# Side-chain swaps in a nanobody against a ribosomal subunit interface protein

The surface that the nanobody covered on the ribosomal subunit interface protein comprised an N-terminal strand, the loop after it and one face of a helix. The strand offered backbone hydrogen bonds, and the helix a mixture of acidic and basic side chains.

Target sequence: MDVKIQTVHFESDEKLIEFVRKKLDKLNTFHDRITKVDVFLKLDNVVHTLKDKIVELRVHVPKRDFFVKASSKSFEESFDNAYLSLINQLKRQKEKQAA

Starting nanobody: AVQLQASGGGFVQPGGSLRLSCAASGFTSSKRLMGWFRQAPGKEREFVSAISGSGSYTYYADSVKGRFTISRDNSKNTVYLQMNSLRAEDTATYYCARIKPGYYSNGYNEADYAVWGQGTQVTVSS

The two are predicted to dock like this:
């Protein structure tokens, strides 16, 4: 599984990056056909927004990409929210294929 | 502009050791992941090792795990590659590189690097 993590408008500390990596390691055990994951960590430049920490995940499996996005006051919360949305989408896709 | 100078290559017998250095110079406000790549004649350049900006996380190609150790001294803006138990197949030009701003991969993809050193030759032969 190839993992790319990029930030926009800031440079991240290593603790945040390793939080993301650890969560993505668990994702690989959930769905073994994932070939690539792109993570974008973005600061929203809108003045006075409280939920300016944006996380976007793009997950590539054969024949399909999944895309999720979340924002919050922290990147960790945004990542967790996007991750949960992704897991739900992956579960729905797996159930469709099994039916 | 950041410039990278790789050094420490040379001739060594199989089983021998070399220590490569990559010194960074120029204006920089942050520490970034640095990587080592190598290219043998007639072959594509391949990933060898990478180290995070703080030095807390290290990554290795399977072909060098257990033999090579990457480290860094941020007070000297220098990254090192200690190469032990060298083999003929380790013969290559070794390049160091610095990752693009805002990229936080494990360093395997050479396309993620923005600044490259000119390389240092390592020759392993009896």

All structures and binding changes were computed rather than measured, reflecting how favorably each variant's predicted interface was judged. Residues were numbered sequentially along each chain, without an antibody scheme.

Initially, the binder's CDR3 paired with the strand, Gly102 with target Thr7 and Tyr104 with target Ile5. In CDR1, Ser30 and Arg32 engaged target Glu11, while CDR2 met Glu14 and Glu18 on the helix. Each mutant was made from, and compared with, the best design so far, called the reference.

## Tyr57→Val/Asp112→Tyr

The Tyr57→Val/Asp112→Tyr mutant underperformed the starting design in silico. Tyr57 in CDR2 had rested against target Glu18, and Asp112 in CDR3 had formed a salt bridge with target Lys4. The mutant could not be placed reliably, so the cost of losing the ring or the charge could only be inferred.

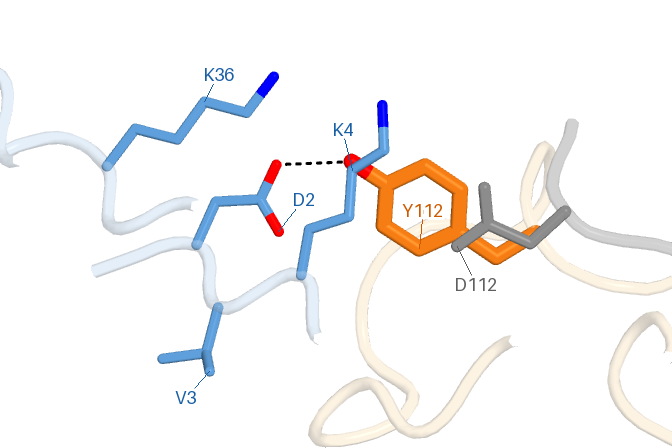
Asp112→Tyr near target Asp2, Lys4 and Lys36, with the old side chain gray, the new one orange and target residues blue. Each close-up shows one of several predicted models, with close polar atoms joined by dashes; the description keeps to bonds found in a majority of the models.

## Tyr57→His/Pro101→Lys/Asn106→Asp

Predicted binding was essentially unchanged by Tyr57→His/Pro101→Lys/Asn106→Asp, and the reference stood. His57 preserved the packing against target Glu18, and position 106 still only grazed target Arg21. Lys101 gained a salt bridge to target Glu11, and Ser56 a hydrogen bond to target Glu14, without evident net benefit.

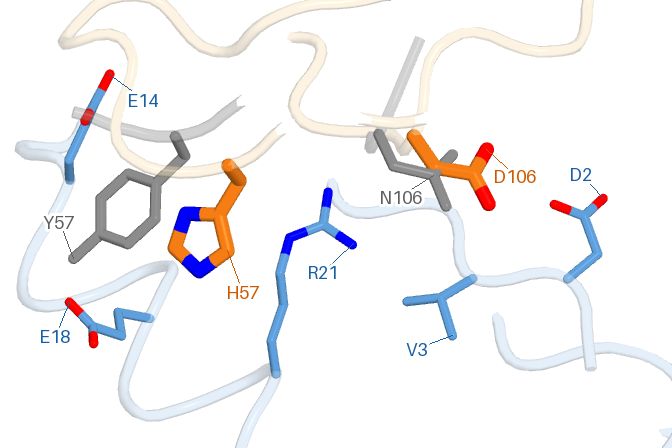
Tyr57→His and Asn106→Asp with target Asp2, Val3, Glu18 and Arg21.

## Ser56→Asp/Tyr103→Phe/Tyr104→Arg

Ser56→Asp/Tyr103→Phe/Tyr104→Arg gave a poorer predicted binder, with no dependable pose. Tyr104 had nestled against target Ile5, Thr7, Ser12 and Ile17, a partly hydrophobic patch probably ill suited to arginine. Tyr103 had hydrogen-bonded to target Gln6, which a phenylalanine side chain cannot do, and Asp56 may have repelled target Glu14.

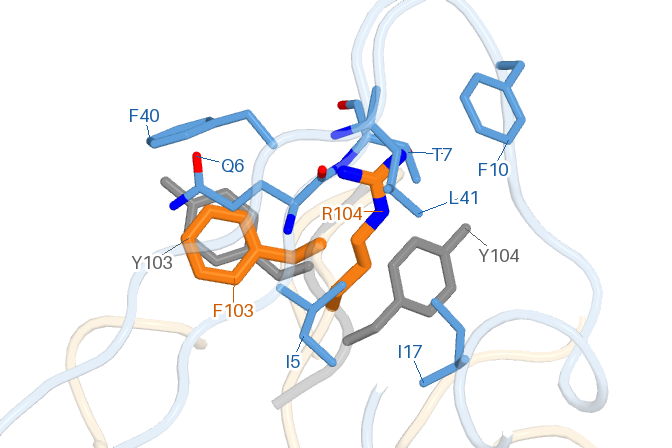
Tyr104→Arg and Tyr103→Phe, laid onto the reference pose, with target Ile5, Gln6, Thr7 and Ile17.

## Ser52→Asn/Tyr57→His/Asn109→Trp

The Ser52→Asn/Tyr57→His/Asn109→Trp mutant outperformed the reference in silico and replaced it. Asn52 kept the hydrogen bond to target Glu14, while His57 both packed against and hydrogen-bonded to target Glu18. Trp109 lay against target Lys4, which asparagine had scarcely reached, although Ser105 lost its backbone bond to target Arg21. The broad indole may have helped by covering the lysine's aliphatic stem, but no swap was tested alone.

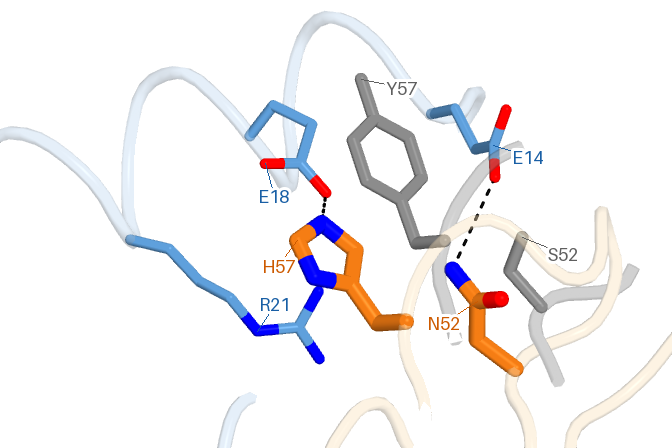
Tyr57→His and Ser52→Asn with target Glu14, Glu18 and Arg21.

## Asn52→Thr/Ser56→Gly/Gly102→Asn

Asn52→Thr/Ser56→Gly/Gly102→Asn was expected to reduce affinity. In the reference, Asn52 had bonded to target Glu14, Ser56 had brushed the same residue, and Gly102 had paired with the backbone of target Thr7. The mutant's placement was uncertain, leaving the decline unexplained.

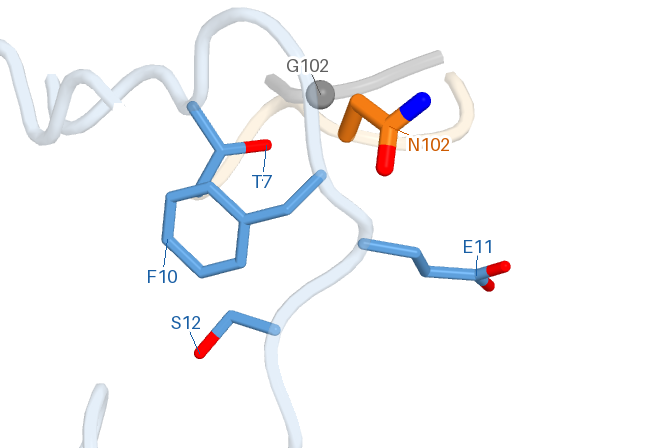
Gly102→Asn beside target Thr7, Phe10, Glu11 and Ser12.

## Asn52→Thr/Ile99→Gly/Gly102→Asn

Asn52→Thr/Ile99→Gly/Gly102→Asn produced a better predicted binder, which became the reference. Asn102 retained the backbone pairing with target Thr7 and added a side-chain hydrogen bond to it. CDR2 contacts shifted along the target helix: Thr52 lay against Arg21, Ser54 exchanged Glu14 for Glu18, and His57 gave up its bond to Glu18 while reaching Arg21 and Asp25. The salt bridge from Arg32 to target Glu11 disappeared.

Position 99 had no persistent target contact before or after. Since the previous mutant shared the other two swaps, the difference lay in gaining Gly99, keeping Ser56, or both; glycine perhaps let CDR3 settle differently.

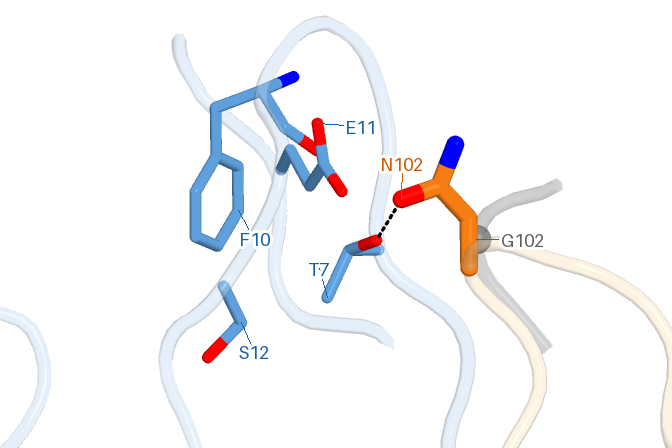
Gly102→Asn with target Thr7 and loop residues Phe10 to Ser12.

## Asn102→Tyr/Asn106→His/Tyr108→Asn

Asn102→Tyr/Asn106→His/Tyr108→Asn was expected to make a much weaker binder. Asn106 had by now been hydrogen-bonding to the backbone of target Met1 and Val3, with Tyr108 against target Asp2 and Asn102 holding target Thr7. No credible complex emerged, possibly because both ends of the strand pairing were disturbed.

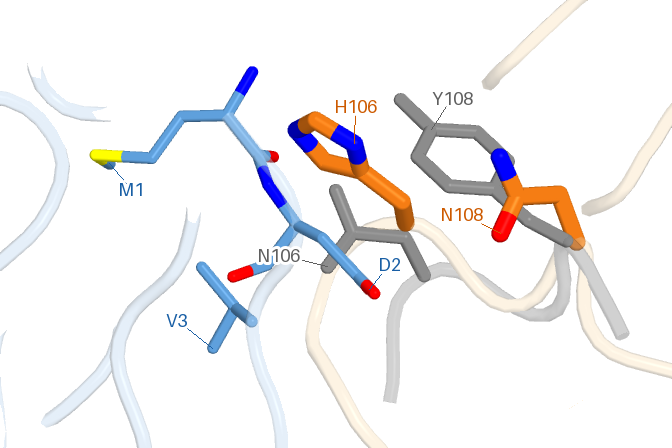
Asn106→His and Tyr108→Asn, laid onto the reference pose, with target Met1, Asp2 and Val3.

## Tyr59→Asp/Ser105→Gly

The Tyr59→Asp/Ser105→Gly mutant roughly matched the reference in silico and was not retained. Gly105 kept the backbone bond to target Arg21 but no longer leaned on target Lys4, and position 59 lost a marginal contact with Arg21. CDR2 traded contacts with target Glu18, Arg21 and Asp25 for bonds to Glu14. Neither original side chain appeared essential.

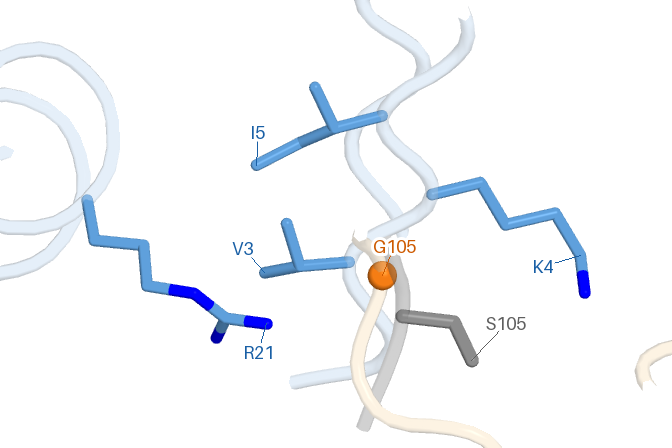
Ser105→Gly with target Val3, Lys4, Ile5 and Arg21.

## Asn106→Phe/Trp109→His

A far poorer predicted binder resulted from Asn106→Phe/Trp109→His. Phenylalanine lacked the amide with which Asn106 had gripped the target backbone, and the smaller histidine may not have reproduced the hydrogen bond that Trp109 now made to target Asp2. Without a trustworthy pose, both explanations remained tentative.

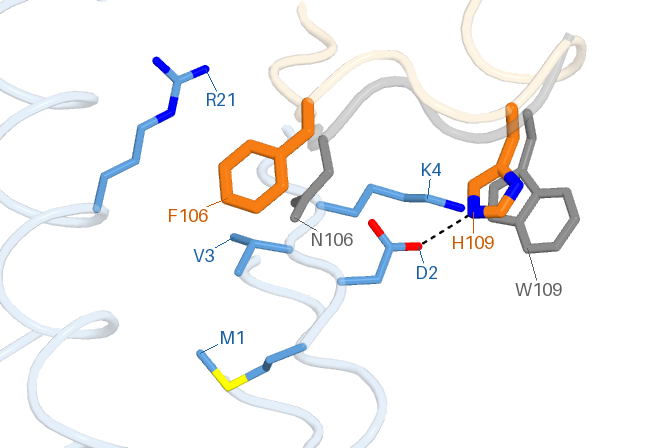
Asn106→Phe and Trp109→His near target Met1 to Lys4.

## Thr52→Ser/Tyr103→Phe/Asn106→Gly

Thr52→Ser/Tyr103→Phe/Asn106→Gly underperformed severely in silico, and its binding mode was unresolved. Thr52 had contacted target Arg21, and Tyr103 had covered target Lys4 and Gln6. Those swaps were conservative, making loss of the Asn106 amide a plausible, though unproven, cause.

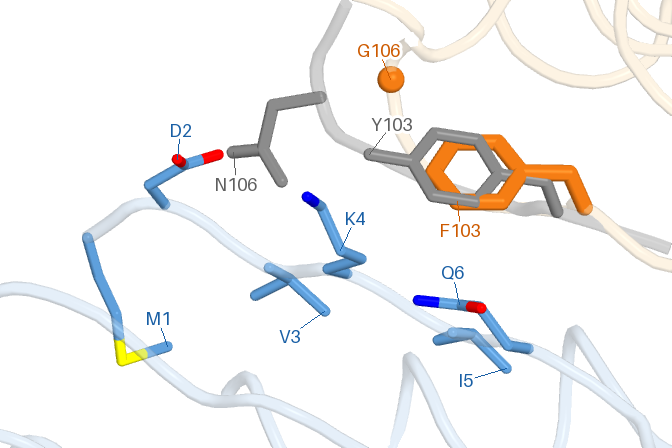
Tyr103→Phe and Asn106→Gly along target Met1 to Gln6.

## His57→Tyr/Asn102→Gly/Trp109→Asn

The reversions His57→Tyr/Asn102→Gly/Trp109→Asn were expected to reduce affinity sharply. Tyr57 maintained the contacts with target Arg21 and Asp25, but Gly102 kept only the backbone bond to target Thr7, and Asn109 lost the bond to target Asp2. Thr52 and Tyr103 also lost packing. Restored contacts, including the Arg32 salt bridge to target Glu11, apparently did not compensate.

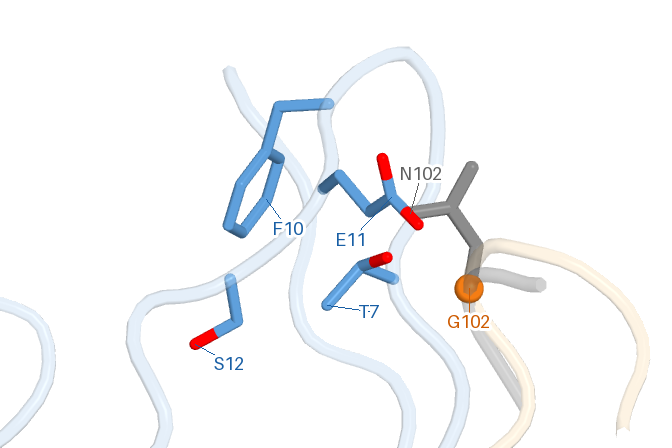
Asn102→Gly beside target Thr7, Phe10, Glu11 and Ser12.

## Thr52→Tyr/Ser105→Tyr/Trp109→His

With Thr52→Tyr/Ser105→Tyr/Trp109→His, the nanobody was expected to be a much weaker binder. The small Thr52 and Ser105 had sat against target Arg21 and Lys4, respectively, where tyrosines may have been too bulky. The bond from Trp109 to target Asp2 was also at risk, but the modelled complex was too uncertain to separate these effects.

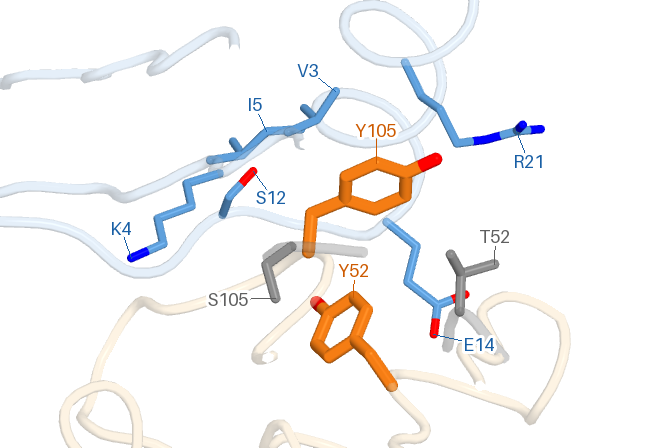
Ser105→Tyr and Thr52→Tyr with target Lys4, Glu14 and Arg21.

## Leu33→Asp/Ser56→Gly

Leu33→Asp/Ser56→Gly was expected to enhance affinity greatly, and this mutant became the reference. Leu33 in CDR1 had made no lasting target contact, whereas Asp33 formed a salt bridge with target Arg21. Gly56 surrendered a hydrogen bond to target Glu18, but His57 regained one; Asn106 lost its bond to target Met1. The new charge pair was the likeliest source of the gain, although glycine may also have helped CDR2 adjust.

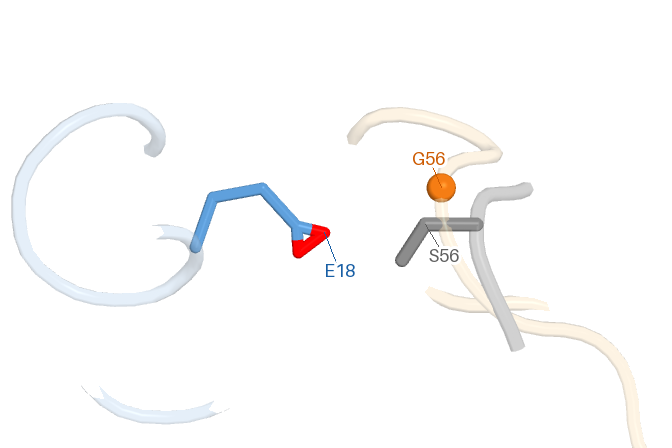
Ser56→Gly beside target Glu18.

## His57→Tyr/Gly99→Val/Asn102→Gly

His57→Tyr/Gly99→Val/Asn102→Gly underperformed the new reference by a wide margin in silico. His57 had bridged target Glu18 and Asp25 while lying against Arg21, and the Asn102 side chain had bonded to target Thr7. Valine might also have constrained CDR3, though no reliable structure was available to show it.

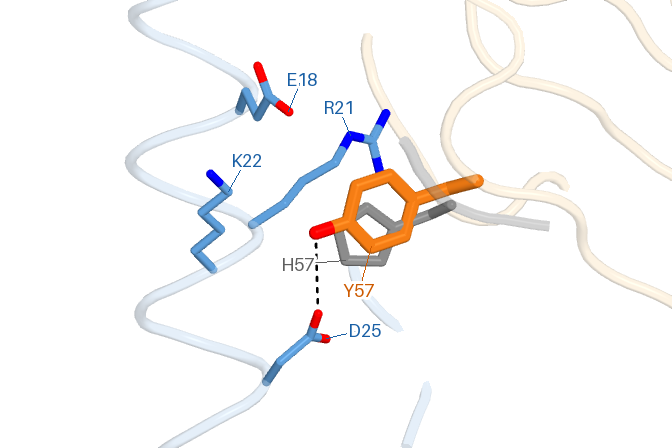
His57→Tyr with target Glu18, Arg21, Lys22 and Asp25.

## His57→Tyr/Asn102→Gly

The His57→Tyr/Asn102→Gly mutant was likewise a far poorer predicted binder, so a large loss did not require Val99. Tyr57 reached target Arg21 and Asp25 but did not bond to Glu18, suggesting that histidine's two ring nitrogens better suited the flanking acids. Gly102 forfeited the side-chain bond to target Thr7, and Trp109 released target Asp2, while Tyr59 gained a bond to target Arg21.

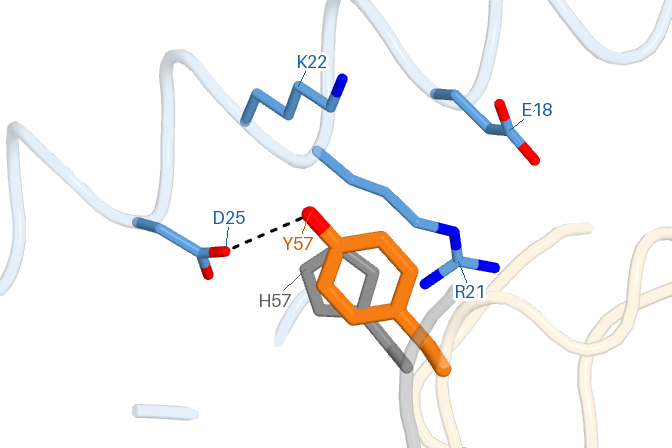
His57→Tyr facing target helix residues Glu18, Arg21, Lys22 and Asp25.

## Ser30→Ala/Ser105→Trp/Asn106→Lys

A steep reduction in affinity was expected from Ser30→Ala/Ser105→Trp/Asn106→Lys, which yielded no convincing pose. Ser30 had only skimmed target Glu11, so the CDR3 swaps seemed more consequential. Trp105 may have crowded target Lys4, and Lys106 removed the amide that had bonded to the backbone of target Val3.

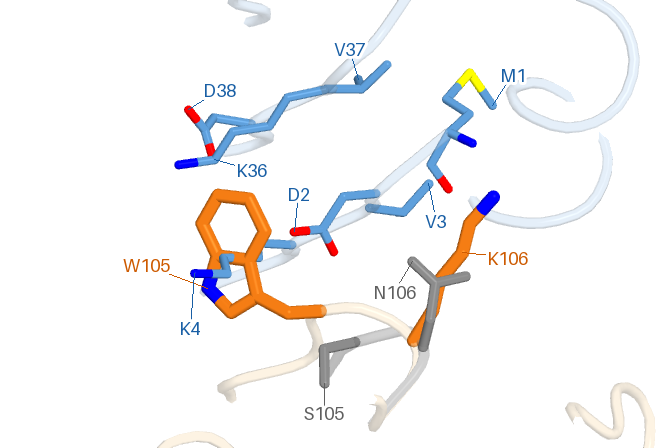
Asn106→Lys and Ser105→Trp, laid onto the reference pose, with target Asp2, Val3, Lys4 and Lys36.

## The resulting interface

The best design, a far better predicted binder than the start, carried Leu33→Asp/Ser52→Thr/Ser56→Gly/Tyr57→His/Ile99→Gly/Gly102→Asn/Asn109→Trp, and its interface was modelled with confidence.

Final nanobody: AVQLQASGGGFVQPGGSLRLSCAASGFTSSKRDMGWFRQAPGKEREFVSAITGSGGHTYYADSVKGRFTISRDNSKNTVYLQMNSLRAEDTATYYCARGKPNYYSNGYWEADYAVWGQGTQVTVSS

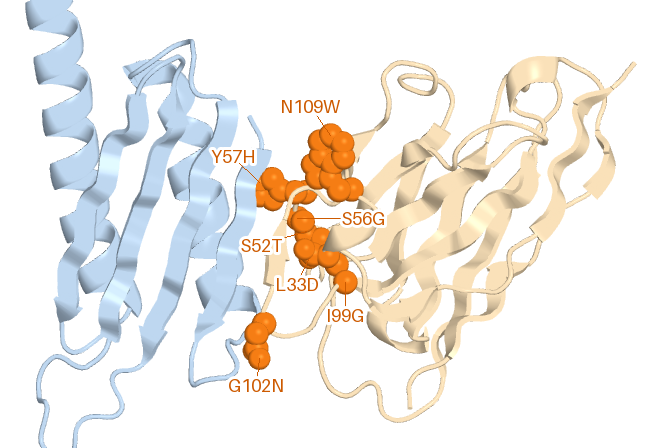
The final complex, with the target pale blue, the binder pale orange and side chains that differ from the start as orange spheres.

Along the target strand, the predictions favored backbone pairing by binder positions 102, 104 and 106, reinforced by side chains. Asparagines at 102 and 106 bonded to target Thr7 and Val3, while aromatic rings at 103 and 104 covered target Lys4, Gln6, Ile5 and Ile17. Trp109 supplied a hydrogen bond to target Asp2.

On the helix, they favored complementary charges and compact polar groups: Asp33 and Thr52 at target Arg21, Lys31 at target Glu14, Ser54 at target Glu18, and His57 between Glu18 and Asp25. They disfavored bulky residues at 52 or 105, arginine at 104, and replacement of His57, Asn102, Asn106 or Trp109 once these were engaged, although each of these cautions rested on swaps made in combination.